Design review of a nanobody against a Flavobacterium TonB domain

The target is a TonB C-terminal domain-containing protein from Flavobacterium.

Target sequence: MKNYLFLFLCLLTQNLFSQENVDKKALKKEYFTTAEIDVKPEFPGGGEKMYSFIAKNYKIPESKEKIIGKIYIVFIVETDGSILDVKITKDIGHGTGEEAIRVIKMFPKWKPGEKNGEKVRVQYQIPISIN

Starting nanobody, numbered sequentially along the chain: DVQLVESGGGSVQAGGSLRLSCAASGRTDSIFSRAWFRQAPGKEREFVVAILMYDDSTSYADSVKGRFTISVDNAKDTVYLQMNSLKPEDTAVYYCAAEAPPDGDSDQKDYWGLGTQVTVSS

Here is the predicted structure of the unmutated complex.
């Protein structure tokens, strides 16, 4: 008869470590909407400073057609304030969305959002208007 | 800017259902999210549900999951809260909320309705 007691104890410890790792990964994927949290994430100096930054750095693409409309952008503000996963959800076209992504990626670190006194990952949305 | 008007509140017995409505007017094309909050007497206002306008993703408070459902009618700029299996603990003033930038794309701002009373008797 083999020594199954030793093998059983080894399998038990391996299962416990595997379960913990799965739980950590699942928790790390979650993010909150701005409505769910206590303190919203904030560009340094507030939203007025954010739009001034965008206006200063955004270069309207050249086009034969007049470019007018709104570009909608969504991104994640991490717990350290870094900006990740920048996506355009509505675009005008003519390269306007690509230019928006470039400018958003230039953002300084934000003040992260908070829930129950803890820094949390938050999905944030902004429009950019071209008039 | 943005105005929000709730309707559909009232009194029901426990186990009953109500449907709240929140009509938005003004700069509704700028709204990023719609939400419901509630405030019971002597308690802080609490989050109930939110919906993101760009992809219709939703987030519910644990206390209402499986009982409450948010939906949107974009043609009417109106969100609904279907409340099923109501409990006395759901008694509160229900507020709808929206997030949008002010005119000129300056800061994001929270807009609130005046609230609608929901009373659930045992």
């Amino acid at each position: 008869m083999k020594n199954y007691l030793f093998l059983f104890l080894c399998l038990l410890t391996q299962n416990l470590f595997s379960q913990e790792n799965v739980d950590k990964k699942a928790l790390k994927k979650e993010y909150f909407t701005t409505a769910e949290i206590d303190v919203k994430p904030e560009f340094p100096g507030g939203g007025e400073k954010m739009y001034s930054f965008i206006a200063k750095n955004y270069k309207i693409p050249e086009s034969k057609e007049k470019i007018i409309g709104k570009i909608y952008i969504v991104f994640i503000v991490e717990t350290d304030g870094s900006i990740l996963d920048v996506k355009i959800t509505k675009d005008i076209g003519h390269g306007t969305g690509e230019e928006a992504i470039r400018v958003i990626k230039m953002f300084p670190k934000w003040k992260p959002g908070e829930k129950n006194g803890e820094k949390v990952r938050v999905q944030y949305q902004i429009p950019i208007s071209i008039n | 800017d943005v105005q929000l008007v709730e309707s559909g509140g009232g009194s029901v017995q426990a186990g009953g259902s109500l449907r709240l409505s929140c009509a938005a007017s003004g700069r509704t094309d700028s709204i990023f999210s719609r939400a419901w909050f509630r405030q019971a007497p002597g308690k802080e206002r609490e989050f109930v549900v939110a919906i993101l306008m760009y992809d219709d993703s939703t987030s519910y408070a644990d206390s209402v999951k499986g009982r409450f459902t948010i939906s949107v009618d974009n043609a009417k700029d109106t969100v609904y809260l279907q409340m099923n299996s109501l409990k006395p603990e759901d008694t509160a003033v229900y507020y709808c909320a929206a997030e949008a930038p002010p005119d000129g794309d300056s800061d994001q701002k929270d807009y609130w309705g005046l609230g609608t009373q929901v009373t659930v008797s045992s």

Every structure here is computed, and each reported effect comes from assessing a predicted interface, with nothing measured.

The first candidate is F32S+D110R. Binder F32, in CDR1, lies against target Q125, I126 and P127, while D110, in CDR3, forms a salt bridge with target K40. The predicted annotation for the pair is affinity-reducing, and the starting sequence remains the working design. No reliable placement emerges. Serine removes a large nonpolar surface and arginine brings positive charge toward a lysine, so either could be responsible.

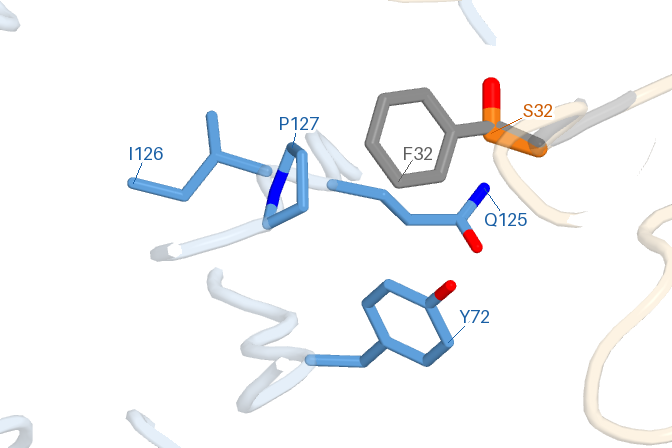
F32S, with the variant laid onto the earlier pose near target Y72, Q125, I126 and P127, shows the old side chain in gray, the new in orange and target residues in blue. Dashes in these pictures mark polar contacts in a single prediction; some don't hold up in repeat predictions, and the text doesn't count them.

Next comes S30G+L52V. Binder S30, in CDR1, grazes target K70 and Y72, and L52, in CDR2, rests against target T33. The computed verdict is greatly improved binding, and both mutations enter the working design. G30 still grazes Y72 and V52 keeps the T33 contact. Binder E99 now touches target A35, while Q108 leaves target Y124. These modest changes hardly explain the gain, though smaller residues and a more pliable glycine backbone may let the loops settle closer.

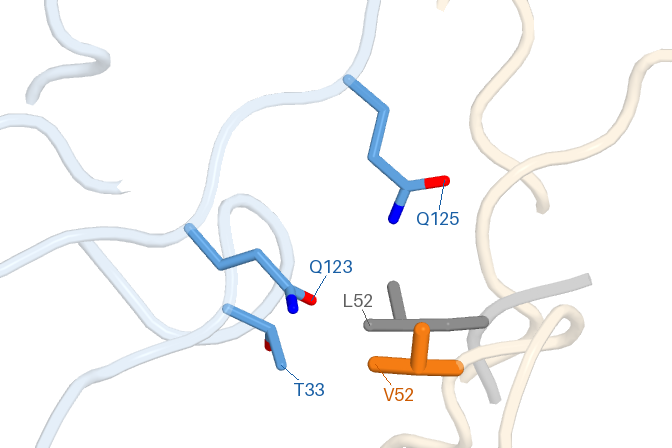
L52V is shown with target T33, Q123 and Q125.

P102S changes a CDR3 proline that has no lasting contact with the target. In the prediction it appears to improve binding, and it is carried forward. Serine makes no lasting contact either. Binder E99 loses its contacts with target A35, and D107 loses a hydrogen bond to the backbone of target G47. The contacts do not account for the result, which may reflect a less constrained loop.

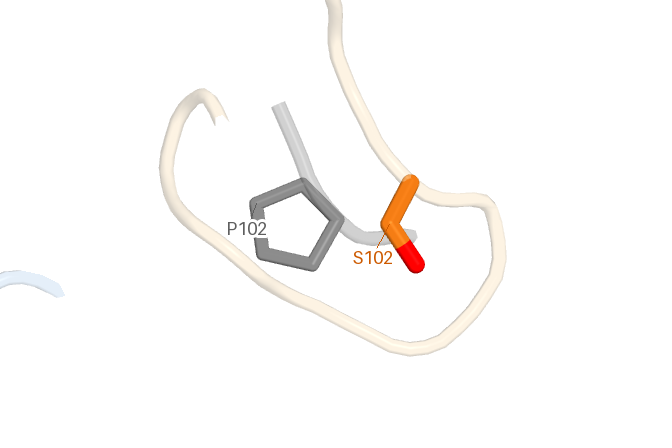
P102S is shown with no target residue close enough to draw.

F32I alters a binder ring that now sits against V74, Q123 and Q125 on the target's strands. Carrying F32I, the binder is expected to attach far less firmly, so the mutation is dropped. Isoleucine reaches only Q125, the binder moves on the target, and its R27 no longer lies near target K70. Isoleucine branches right beside the backbone, and that shape may fit here poorly.

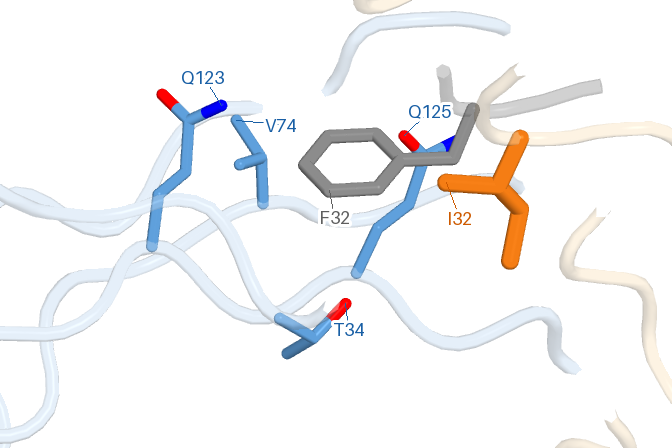
F32I is shown with target T34, V74, Q123 and Q125.

G30V+Y54F+S106A touches every CDR. In the working design, the G30 backbone hydrogen-bonds to target Q125. Binder Y54 lies against target V74, T89 and Q123 and hydrogen-bonds to Q123, while S106 contacts target Y51 and bonds to it through the backbone. In silico, the combination should lower affinity sharply, and it is set aside. Those hydrogen bonds all disappear. V30 only brushes K70 and Y72, although F54 and A106 stay against their neighbors. Bulky valine may keep the CDR1 backbone from Q125, but its share of the loss is not isolated.

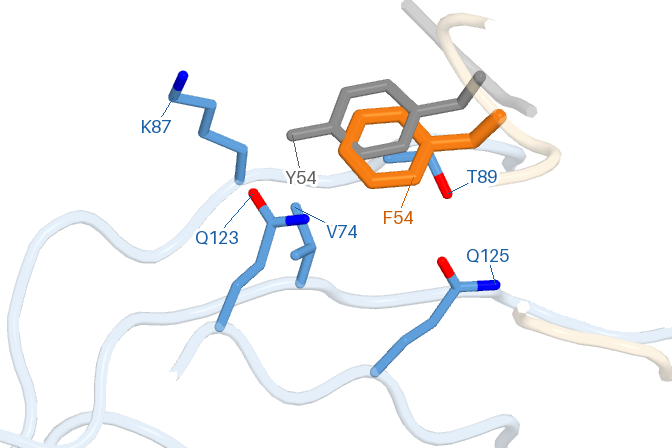
Y54F is shown with target V74, K87, T89, Q123 and Q125.

Q108R+D110A changes CDR3, where Q108 lightly touches target Q125 and P127 and D110 pairs with target K40. The modelled annotation is strongly affinity-reducing, and neither mutation is kept. R108 hydrogen-bonds to target T34 and the Q125 backbone and lies against Y124. However, A110 holds no contact, the binder repositions, and its F32 leaves target Q123. The new bonds probably fail to offset the lost salt bridge, or arginine itself may displace the binder.

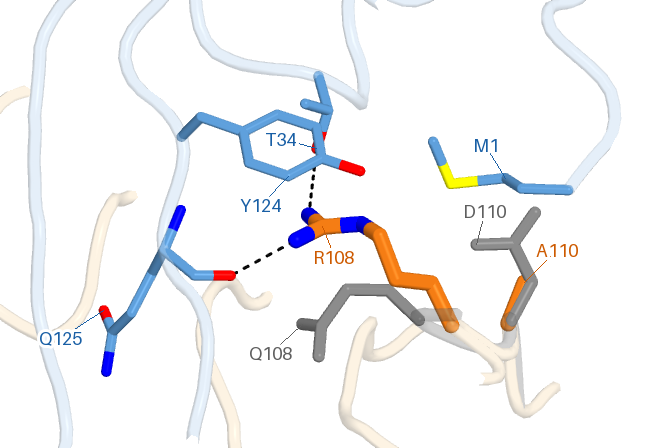
Q108R+D110A is shown with target M1, T34, Y124 and Q125, the old binder laid onto the new pose.

S59D replaces a CDR2 serine that touches and hydrogen-bonds to target E36. The predicted verdict is much reduced binding, so serine stays. Aspartate gains a salt bridge with target K29, but loses the hydrogen bond and sits close to the negative charge of E36. Exchanging a hydrogen-bond donor for a repelling charge likely costs more than the salt bridge returns.

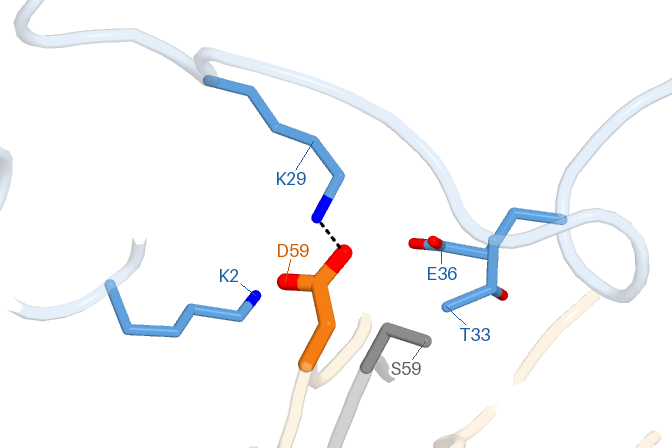
S59D is shown with target K2, K29, T33 and E36.

R27L+G30Y+A35K reworks CDR1. Binder R27 lies near the like charge of target K70, G30 bonds to target Q125, and binder A35 just grazes the target's own A35. In the model, the set appears to impair binding severely, and it is discarded. L27 makes no lasting contact, Y30 lies against target Y72 and K90 and hydrogen-bonds to T89, and K35 presses on target A35. The binder shifts, and both E99 and D110 lose their salt bridges to target K40. The added bulk may push the binder off that anchor, and the new lysine's charge could contribute.

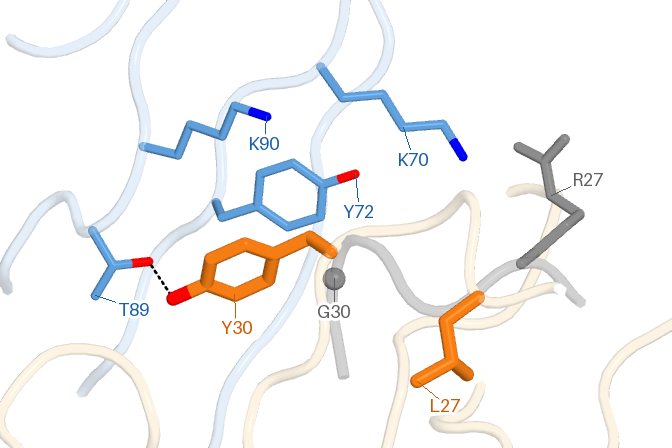
G30Y and R27L are shown with target K70, Y72, T89 and K90.

In D29E+S59L, binder D29 starts out skimming target Y72 and K90, and S59 is the partner of target E36. With these mutations, the binder is predicted to attach far less firmly, and the working design stands. No dependable complex is found. Leucine, like the aspartate tried earlier, lacks serine's hydroxyl for E36, which suggests a shared cause, though E29 may also play a part.

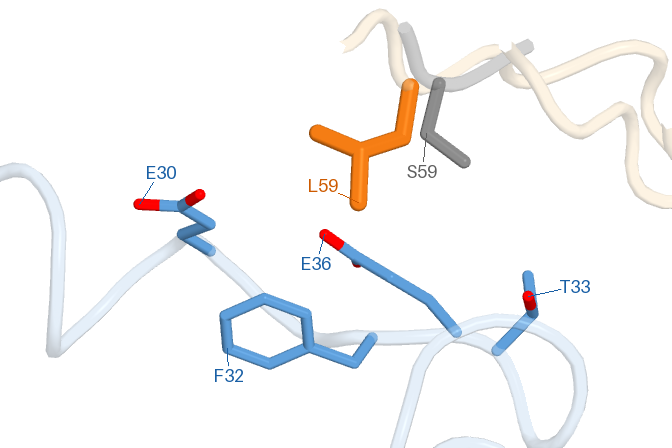
S59L is shown with target E30, F32, T33 and E36.

The next candidate is G30I+E99Q+P101S. Binder G30 bonds to target Q125, E99 hydrogen-bonds to target T34 and pairs with K40, and P101 rests on target P127. In silico, these mutations should lower affinity greatly, and none is retained. The placement is too uncertain to read contacts from. Crowding at position 30, loss of the charge facing K40 and loss of the contact between proline rings are all plausible causes.

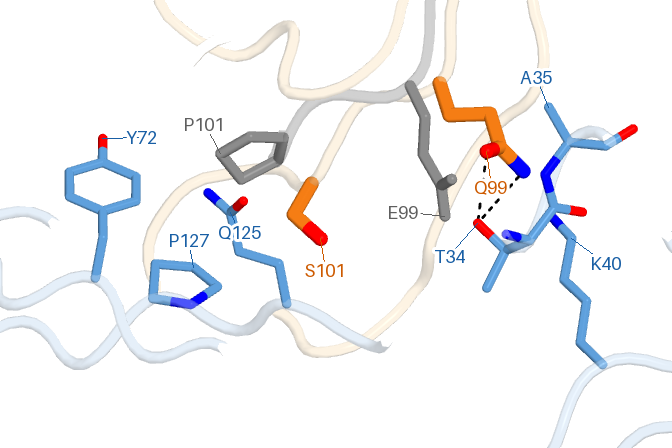
E99Q and P101S are shown with target T34, A35, K40, Y72, Q125 and P127.

F32I+S106L changes the binder ring lying on target V74, Q123 and Q125 and the serine bonded to target Y51. Its computed annotation is strongly affinity-reducing, and it is not adopted. I32 again touches only Q125, and the binder again moves. L106 contacts Y51 without the hydrogen bond, while binder Q108 gains target Y124. F32I alone gives a large predicted loss, so this says little about L106 beyond its failure to compensate.

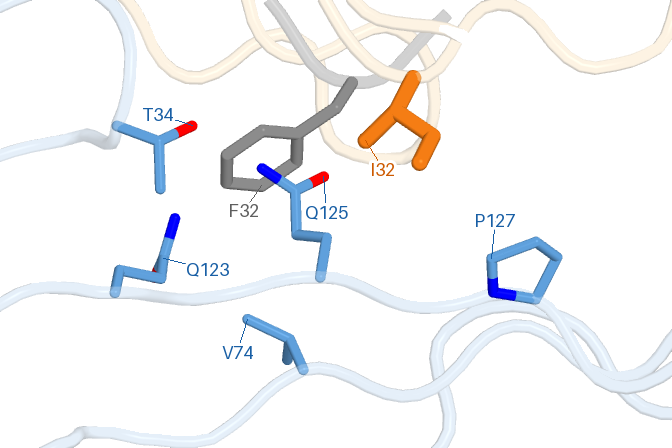
F32I is shown with target T34, V74, Q123, Q125 and P127.

R27K+Y54F swaps the binder arginine near target K70 and the tyrosine that lies on target V74, T89 and Q123 and bonds to Q123. The modelled verdict is essentially unchanged binding, and the working design stays as it is. K27 has no lasting contact, and F54 keeps the ring's contacts without the hydrogen bond. Unless the mutations offset each other, the hydroxyl is dispensable, which points toward G30V or S106A as the trouble in G30V+Y54F+S106A.

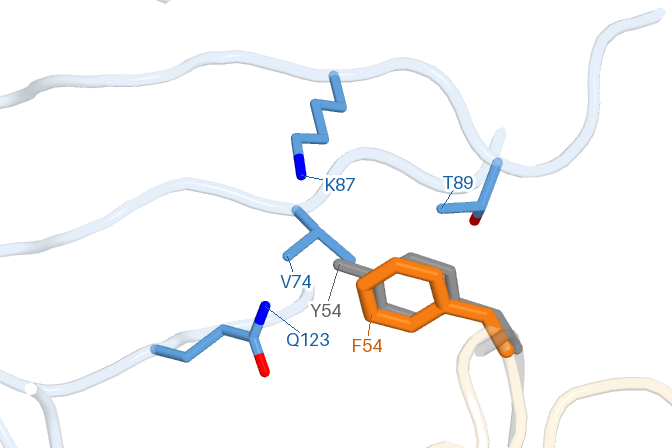
Y54F is shown with target V74, K87, T89 and Q123.

F32T+V52T+Y54L replaces the binder rings that flank target V74 and Q123, along with the valine against target T33. Computationally, it appears to impair binding heavily, and it is left behind. The model finds no convincing arrangement. Removing both rings and making position 52 polar probably leaves too little nonpolar surface to cover the target's strands.

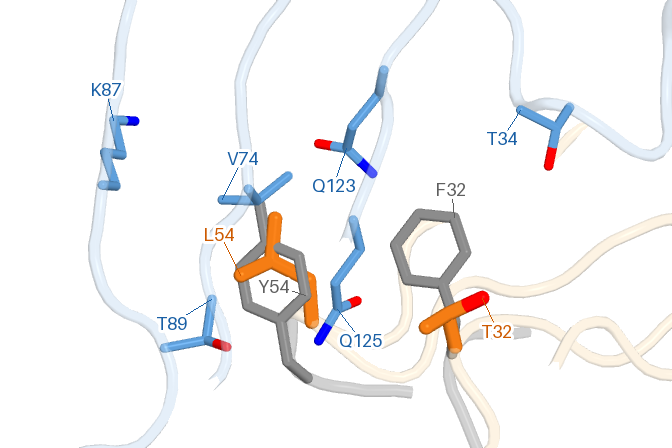
Y54L and F32T are shown with target T34, V74, K87, T89, Q123 and Q125.

F32G+A35Y+P101T alters binder F32 on the target's strands, binder A35 at the edge of target A35, and P101 against target P127. Carrying these, the binder is expected to hold much less firmly, so the working design is unchanged. Its position on the target cannot be determined with confidence. Glycine may leave a gap, tyrosine may crowd the target's helix, and threonine may match P127 poorly, but these effects cannot be separated.

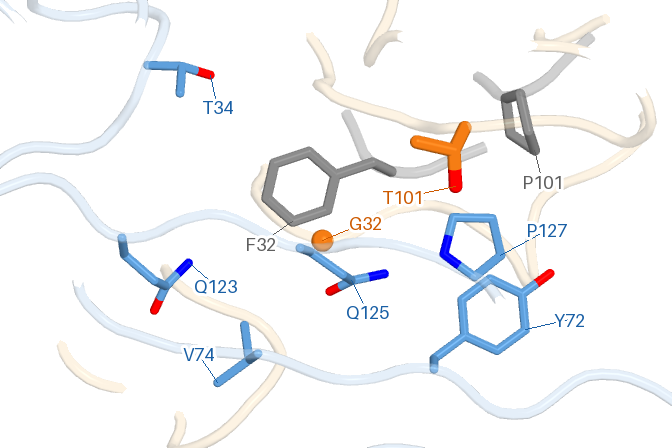
F32G and P101T are shown with target T34, Y72, V74, Q123, Q125 and P127.

In F32L+S33W+S106N, binder F32 begins against target V74, Q123 and Q125, S33 has no lasting contact, and S106 bonds to target Y51. In silico, the combination should raise affinity greatly, and it becomes the working design. L32 touches only Q125, while W33 lies against target T33 and A35 and hydrogen-bonds to T34. N106 leaves Y51 to bond with target K70 and S129 and rest on P127, and binder D29 gains a hydrogen bond to target Y72. Tryptophan offers a broad ring with a hydrogen-bond donor, and asparagine's amide suits polar neighbors. Together they may outweigh the reduced contact at position 32, though no mutation can be credited alone.

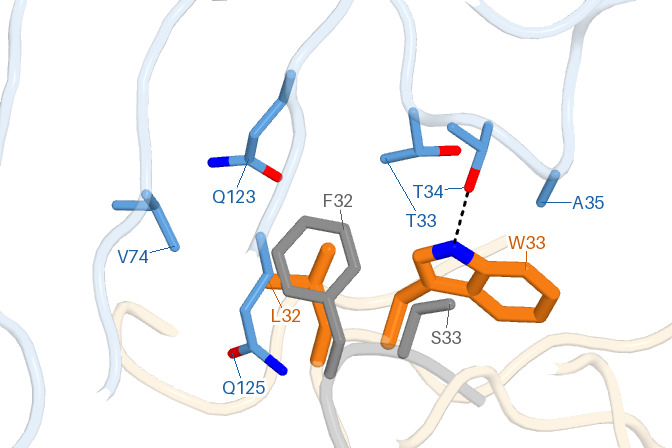
F32L and S33W are shown with target T33, T34, A35, V74, Q123 and Q125.

G30T+T58P changes the binder glycine bonded to target Q125 and a CDR2 threonine with no lasting target contact. The predicted annotation is strongly affinity-reducing, and both are rejected. Neither new residue holds a contact, and the binder slides. Its L32 gains target P127, V52 gains Q125, and D29 now bonds to Y72 through its backbone, but Y54 loses V74 and its bond to Q123. Another side chain at position 30 again coincides with losing the Q125 bond, although proline could also distort CDR2.

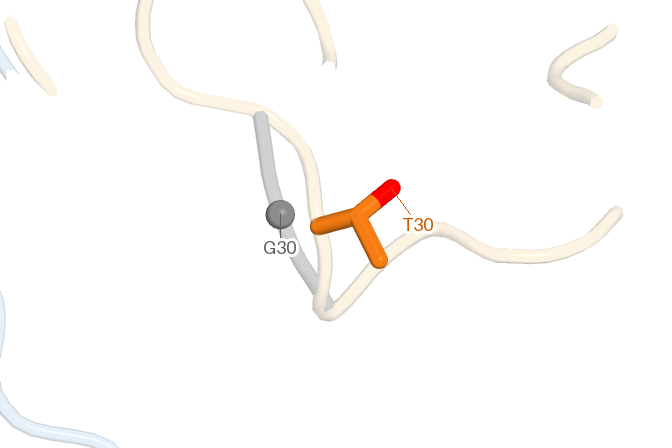
G30T is shown with the old binder laid onto the new pose and no target residue close enough to draw.

The best design overall carries S30G+F32L+S33W+L52V+P102S+S106N. It is predicted to bind far better than the start, with a confidently modelled interface.

Final sequence: DVQLVESGGGSVQAGGSLRLSCAASGRTDGILWRAWFRQAPGKEREFVVAIVMYDDSTSYADSVKGRFTISVDNAKDTVYLQMNSLKPEDTAVYYCAAEAPSDGDNDQKDYWGLGTQVTVSS

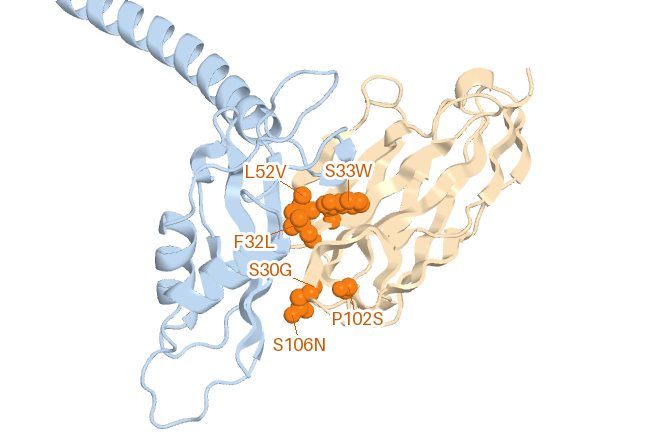
The whole final complex has the target in pale blue, the binder in pale orange and side chains that differ from the start as orange spheres.

Along the target's strands, the predictions favor glycine at binder position 30, with its backbone bonded to Q125, and an aromatic ring at 54 over V74 and T89. Position 32 suits phenylalanine, or leucine in the company of W33 and N106. Binder V52 rests against target Q123 and P101 against P127, while polar D29 bonds to Y72 and N106 to K70 and S129. Around the target's T33 to E36 stretch, the favored arrangement has tryptophan at 33, framework F37 and F47 against the helix, and serine at 59. Acidic E99 and D110 pair with target K40, and serine is preferred to proline at 102.

The clearest things to avoid, each predicted from a single mutation, are isoleucine at 32 and aspartate at 59, next to target E36. Evidence from combined mutations also argues against larger residues at 30 or 35, small residues at 32, replacing P101, and removing either acid that faces target K40. New contacts that displace the binder from these anchors are not favored.